# Nanobody mutations against a molybdopterin synthase sulfur carrier subunit

Target, the molybdopterin synthase sulfur carrier subunit from a Planctomycetaceae bacterium: MEKSQRQKSAMPTRLLWEPSNGEPVRSSWAMQITVKLMGFLKEKTPPGNTITLVDPTTVEELLNALDVPSELVQVTTINGSFEQDRSRQLADGDELSVIPPVGGG

Starting nanobody: QVQLQESGGGLVQAGGSLRLSCAASGTSETPNLMGWYRQAPGKEREFVATIGRSGGTSYADSVKGRFTISRDNAKNTVYLQMNSLKPEDTAVYYCAVLMIDDGNTAYWGQGTQVTVSS

Folding the sequences together gives this model.
């Protein structure tokens, strides 16, 4: 039973594929993660506050994609819950918050 | 449109080595993330290794110490050096790239077969 929604533009040609639903196979591998980067990390926020990743992927991979080194990450949360395991797999539609260390002063 | 050209797959005996390559073309931007995924018959698609634009790496536990990922940003090319191959590494290996700065779009190839015989 398919539950996915397709938000892609219309595909005027399907020259390479003849799938039963008419969609490219590659789109089924994508997942979207909402990201909330705090403090000075806000400059690294992707457009629309989302990042498209290949399913499956981990918190560590997402941080590498955003060029956020581990020393700039104090706290991460997934869907509001604290998560310290950077190898934790993300799921489509997850929200990741990243909070940097507060500067001394 | 980003295009991916994979190479380096094939048949190898257990204990052997292979080097996979994947070049991204059709963009002047350096991909934010490049990496490899694999899927064996009857198994779920598995993360293998990824590398960020600044060199941050991530590996699946099953390949740590045997596989090394690297990238050449000037060529928009990612490499996977696979050493000490085991029959369990047999799979279709897919190259993937993420272009955050160019439409926030992920691209992946059609895959290359790696077969490790005992």
């Amino acid at each position: 039973m398919e539950k996915s929604q397709r938000q892609k533009s219309a595909m005027p040609t399907r020259l390479l594929w003849e799938p039963s639903n008419g969609e490219p196979v590659r789109s089924s591998w994508a997942m979207q993660i909402t990201v909330k980067l705090m403090g000075f990390l806000k400059e690294k926020t992707p457009p629309g506050n989302t990042i498209t990743l290949v399913d499956p992927t981990t918190v560590e991979e997402l941080l590498n994609a955003l060029d956020v080194p581990s020393e700039l990450v104090q706290v991460t949360t997934i869907n509001g819950s604290f998560e310290q395991d950077r190898s934790r797999q993300l799921a489509d539609g997850d929200e990741l918050s990243v909070i940097p260390p507060v500067g001394g002063g | 449109q980003v295009q991916l050209q994979e190479s380096g797959g094939g048949l190898v005996q257990a204990g052997g080595s292979l080097r996979l390559s994947c070049a991204a073309s059709g963009t002047s931007e350096t991909p934010n993330l490049m990496g490899w995924y694999r899927q064996a018959p009857g198994k779920e698609r598995e993360f293998v290794a990824t590398i960020g634009r600044s060199g941050g790496t991530s590996y699946a536990d099953s390949v740590k110490g045997r596989f090394t990922i690297s990238r050449d940003n000037a060529k928009n090319t990612v490499y996977l050096q696979m050493n000490s191959l085991k029959p369990e590494d047999t799979a279709v290996y897919y190259c993937a790239v993420l272009m955050i700065d160019d439409g926030n779009t992920a691209y992946w190839g059609q895959g290359t077969q790696v077969t490790v015989s005992s």

The site spans a target strand (Thr50 to Val54), nearby loops, and helical residues including Trp29, Glu60, Glu61, Asn64 and Ala65. The nanobody's CDR3 lies against the strand, CDR1 and CDR2 face the region from Glu60 to Asp67, and the framework reaches Trp29, Pro56 and Glu61. Numbering is sequential along each chain, with no antibody scheme.

All structures and binding effects are computed, not measured. Each candidate mutates the working design, the best so far, and is compared with it.

## N104S

With N104S, the modelled complex seems more loosely bound. In CDR3, Asn104 hydrogen-bonds to the backbone of target Thr50 and Thr52 and rests against Ile51. Serine keeps only a bond to Thr52, and the pose shifts. It is probably too short to span this stretch of strand.

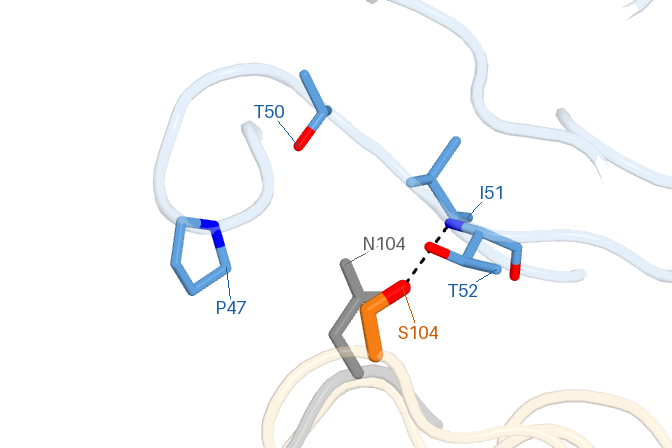
N104S near target Thr50, Ile51 and Thr52, with the old side chain gray, the new one orange and target residues blue. These views use one predicted model apiece and draw its polar contacts as dashes; only those that persist from model to model count as bonds in the text.

## S58L

The S58L variant is predicted to bind about as well as the working design and is not kept. In CDR2, Ser58 hydrogen-bonds to target Glu60. Leucine cannot, but in a shifted pose it contacts target Pro56, Glu60 and Glu61, which may offset the loss.

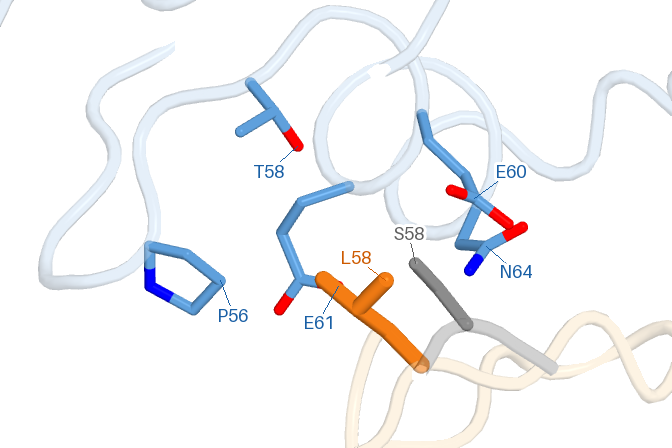
S58L near target Pro56, Glu60 and Glu61.

## N104R

There is reason to expect that N104R makes binding much weaker. No reliable pose emerges, so the new contacts are unknown. Together with the serine result, this suggests that asparagine's length and amide group suit the target backbone.

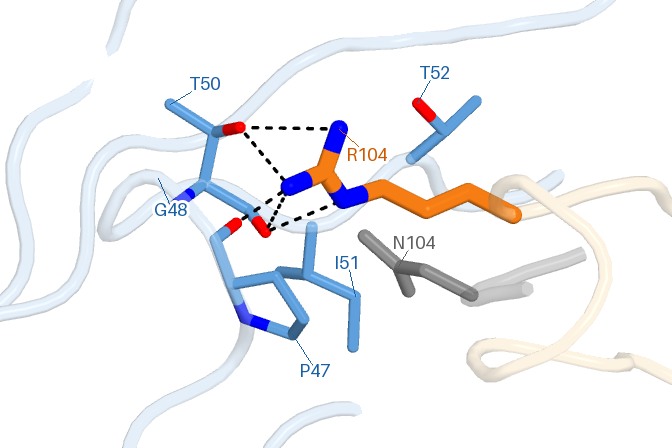
N104R near target Pro47, Thr50 and Thr52.

## L98K

Against the working design, L98K gives much weaker predicted binding. In CDR3, Leu98 lies against target Ile51, whereas the lysine variant cannot be placed with confidence. A charge may be costly beside this nonpolar side chain.

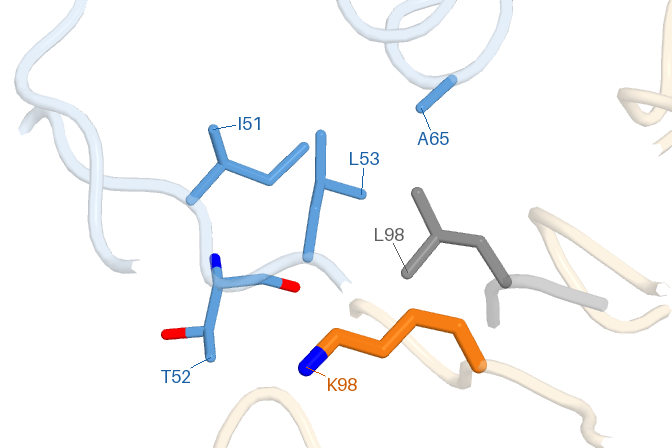
L98K near target Ile51, Thr52 and Leu53.

## S54Q

Within the binder, S54Q does not appreciably alter predicted affinity and is not kept. CDR2 Ser54 hydrogen-bonds to target Asp67, while glutamine only rests against it. Binder Arg53 gains a salt bridge to that aspartate, possibly compensating.

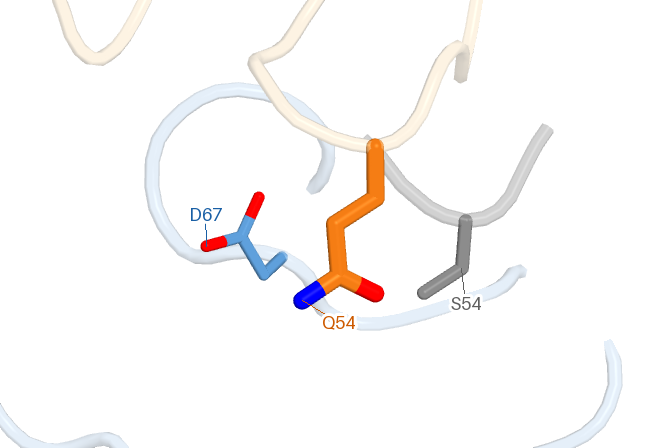
S54Q near target Asp67.

## L33F

Per the model, L33F probably lowers affinity sharply. In CDR1, Leu33 fits against target Asn64 and Ala65. Phenylalanine yields no dependable pose, perhaps because its rigid ring is too bulky for this helical surface.

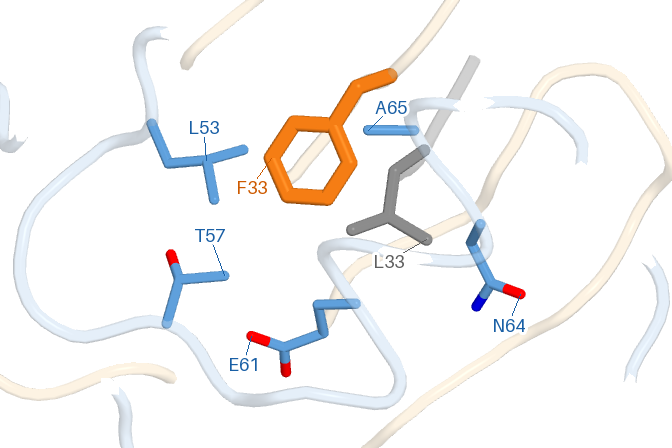
L33F near target Glu61, Asn64 and Ala65.

## L98Q

With L98Q, the modelled complex seems more tightly bound, and this becomes the working design. Glutamine retains leucine's contact with target Ile51, reaches Leu53 and hydrogen-bonds to the Thr52 backbone. Binder Asn104 exchanges its bond to that backbone for one to target Pro47. A neutral amide plausibly satisfies the strand backbone without the charge that lysine brings.

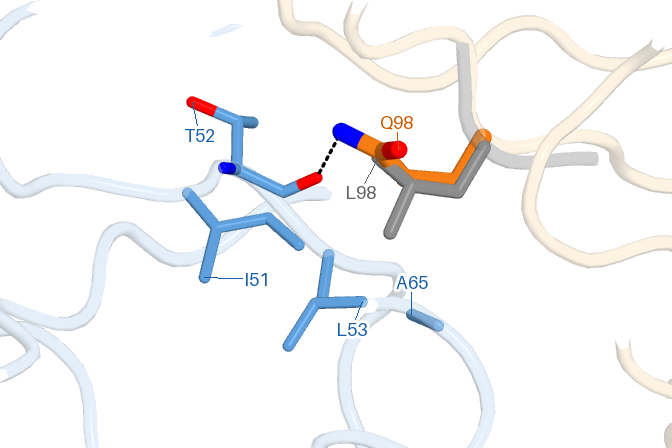
L98Q near target Ile51, Thr52 and Leu53.

## L33F with Gln98 in place

The L33F variant is predicted to bind far less avidly than the working design. Leucine's packing against target Asn64 and Ala65 again gives way to an uncertain pose, so the apparent intolerance of the ring holds with either residue at binder position 98.

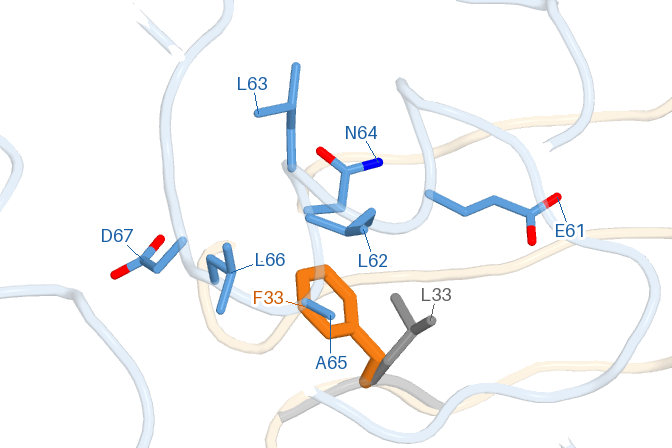
L33F laid onto the earlier design's pose, near target Asn64 and Ala65.

## T50H

There is reason to expect that T50H makes binding much weaker. The binder's Thr50, in CDR2, sits against target Glu61. Histidine adds a hydrogen bond to that glutamate, but the pose shifts and binder Ser58 leaves target Glu60 for Glu61. The larger side chain appears to disturb more than its new bond repays.

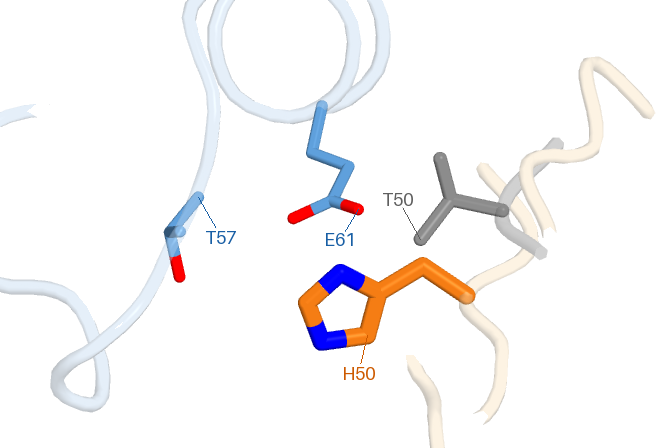
Binder mutation T50H near target Thr57 and Glu61.

## T50S

Against the working design, T50S gives stronger predicted binding and is carried forward. Serine only grazes target Glu61, where threonine packed against it, so no new contact explains the gain. Removing a methyl group may relieve crowding, consistent with the histidine result.

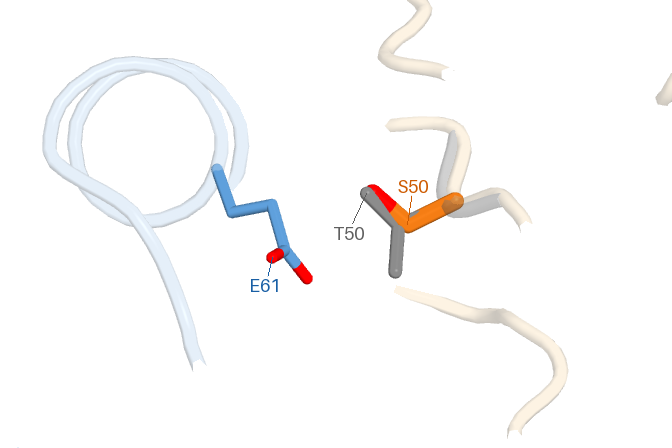
Binder mutation T50S near target Glu61, with the old binder laid onto the new pose.

## I100H

Within the binder, I100H greatly decreases predicted affinity. CDR3 Ile100 packs against target Ile51, while histidine finds no stable partner, and binder Asn104 loses its bond to target Pro47. A polar ring seems a poor substitute in this aliphatic pairing.

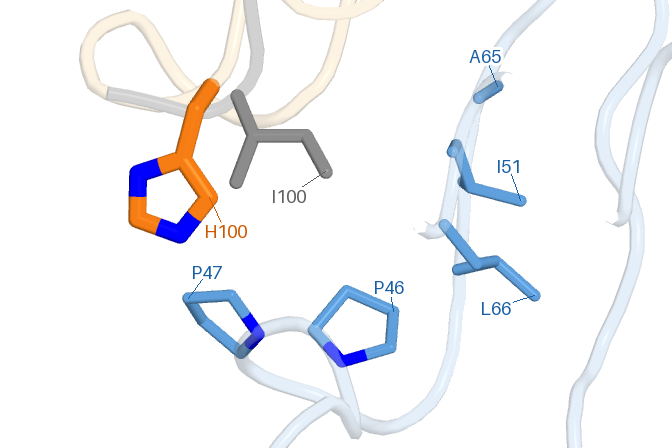
I100H near target Pro46, Pro47 and Ile51.

## S58R

Per the model, S58R probably lowers affinity substantially. Arginine replaces serine's hydrogen bond to target Glu60 with a salt bridge to Glu61. The pose shifts, binder Tyr37 loses its bonds to target Pro56 and Glu61, and binder Leu33 leaves target Asn64. Complementary charge apparently does not make up for the displaced contacts.

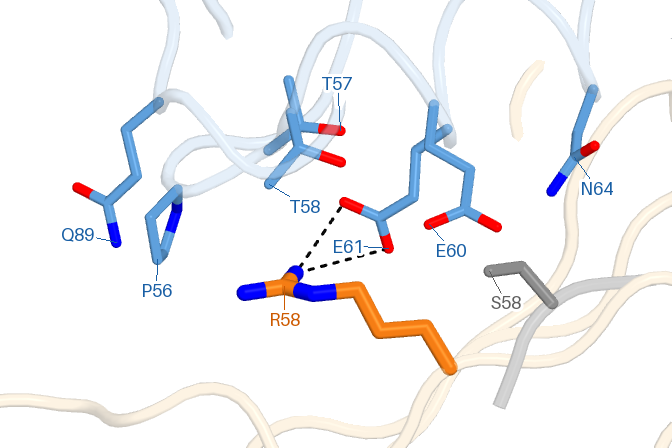
S58R near target Pro56, Glu60 and Glu61.

## Q98L

With Q98L, the modelled complex seems more loosely bound. Restored leucine touches only target Ile51, giving up the Leu53 contact and the Thr52 backbone bond, and binder Ala106 also loses target Leu53. This reversal supports the value of glutamine when binder Ser50 is present.

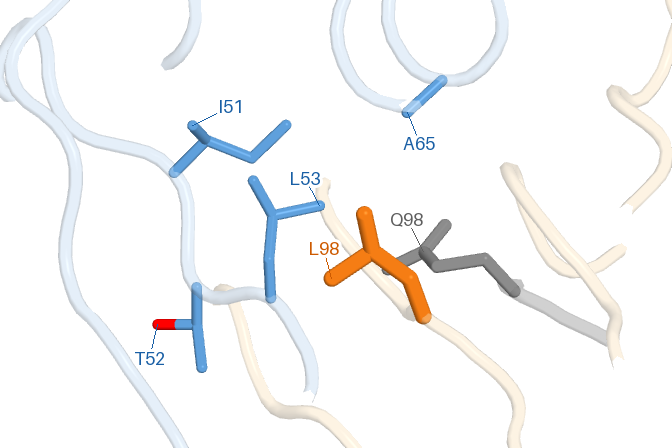
Q98L near target Ile51, Thr52 and Leu53.

## A106R

The A106R variant is predicted to bind far less avidly than the working design. CDR3 Ala106 touches target Leu53, whereas arginine lies against Val54 in a shifted pose. Binder Tyr37 and Arg45 lose their backbone bonds to target Pro56 and Asp55, respectively. A long, charged side chain may be ill suited to this nonpolar patch.

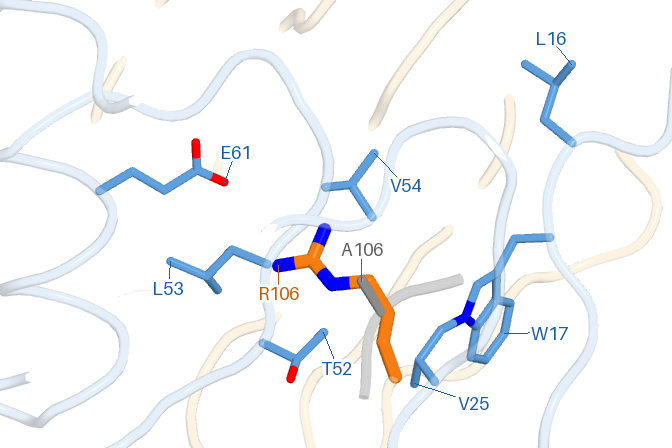
A106R near target Thr52, Leu53 and Val54.

## S58L with Gln98 and Ser50 in place

There is reason to expect that S58L now makes binding weaker. Leucine contacts target Glu60 and Glu61 but forfeits serine's hydrogen bond to Glu60. It also lacks the target Pro56 contact it made in the starting background, which may be why the earlier neutral outcome does not recur.

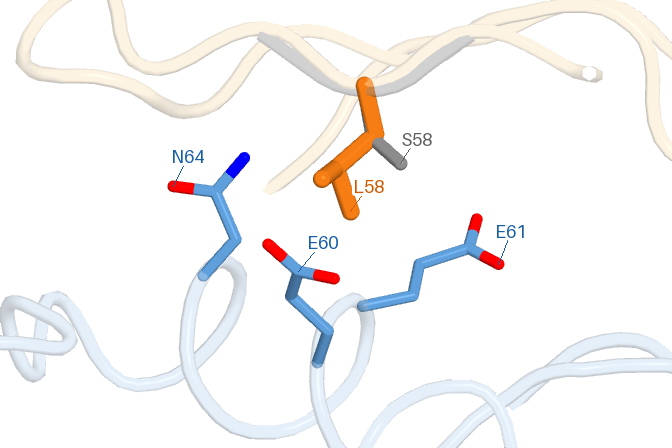
S58L near target Glu60, Glu61 and Asn64, with the old binder laid onto the new pose.

## T57R

Against the working design, T57R gives roughly equivalent predicted binding and is not kept. At this CDR2 position, threonine and arginine both merely brush target Glu60 and Asn64. Although the pose shifts, arginine forms no salt bridge, suggesting that the side chain contributes little.

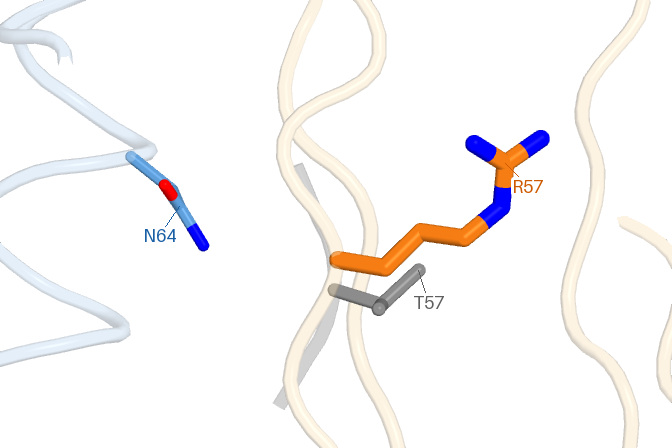
Binder mutation T57R near target Asn64.

## A106F

Within the binder, A106F leaves predicted affinity about the same and is not kept. Phenylalanine extends alanine's contact with target Leu53 to Val25, Trp29, Ala30, Thr52 and Val54. However, binder Tyr37 loses target Pro56 and binder Tyr94 loses target Trp29, so gains and losses may cancel. The contrast with arginine suggests that nonpolar bulk is better tolerated here than charge.

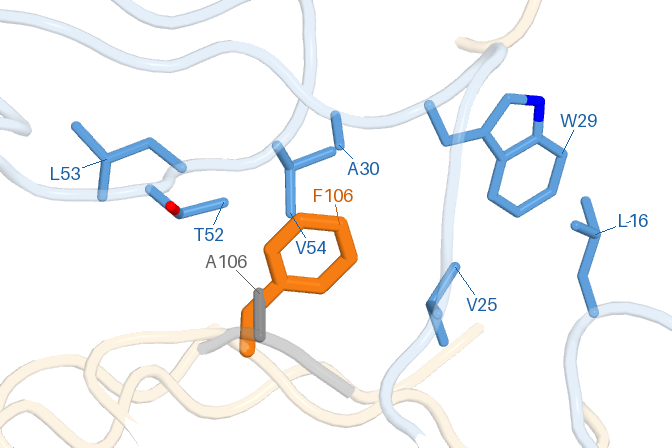
A106F near target Val25, Trp29, Leu53 and Val54.

## S50P

Per the model, S50P probably lowers affinity steeply. Binder Ser50 has only marginal contact with target Glu61, yet proline leaves no credible pose. Proline lacks a backbone NH and restricts the chain, so it may distort the nanobody's own structure.

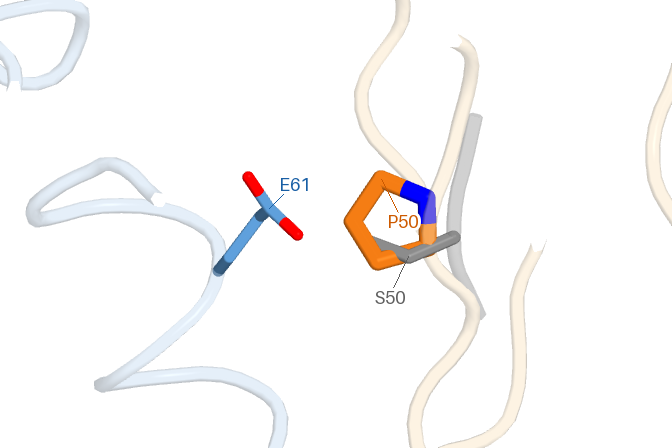
S50P laid onto the earlier design's pose, near target Glu61.

## N32G

With N32G, the modelled complex seems more loosely bound. At this CDR1 position, both asparagine and glycine scarcely reach target Asn64 and Ala65, so direct contacts do not explain the decline. Binder Tyr37 loses its bond to target Glu61, and added loop flexibility may also contribute.

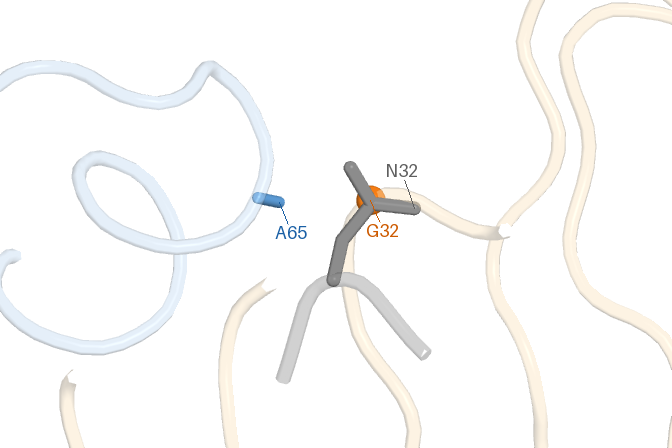
N32G near target Ala65.

## The resulting design and the target's preferences

The best design overall carries L98Q and T50S: QVQLQESGGGLVQAGGSLRLSCAASGTSETPNLMGWYRQAPGKEREFVASIGRSGGTSYADSVKGRFTISRDNAKNTVYLQMNSLKPEDTAVYYCAVQMIDDGNTAYWGQGTQVTVSS

It is predicted to bind far better than the starting nanobody, with moderate confidence in the modelled interface.

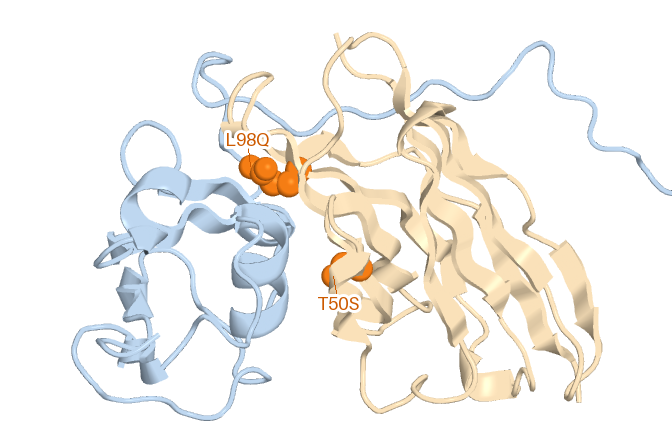
The whole final complex, with the target pale blue, the binder pale orange and the side chains that differ from the start as orange spheres.

Along the target strand, the predictions favor neutral amides that bond to the backbone, combined with nonpolar packing. Binder Gln98 bonds to target Thr52 while contacting Ile51 and Leu53, binder Asn104 bonds to target Pro47 and Thr50, and binder Ile100 covers target Ile51. At binder position 106, alanine suffices and phenylalanine adds no net benefit.

Against the target's helical face, they favor compact side chains: leucine at binder position 33 for Asn64 and Ala65, serine at 50 beside Glu61, and serine at 58 to bond with Glu60. Binder positions 54 and 57 tolerate the substitutions tried. Framework Tyr37, Arg45, Phe47, Tyr94 and Trp108 complete the modelled interface around target Trp29, Val54 to Pro56 and Glu61, although none is tested by mutation.

The predictions disfavor positive charge at binder positions 58, 98, 104 and 106, rings at 33, 50 and 100, and shortening Asn32 or Asn104. Here, a new hydrogen bond or salt bridge to the target's glutamates is not expected to help when it displaces the surrounding contacts.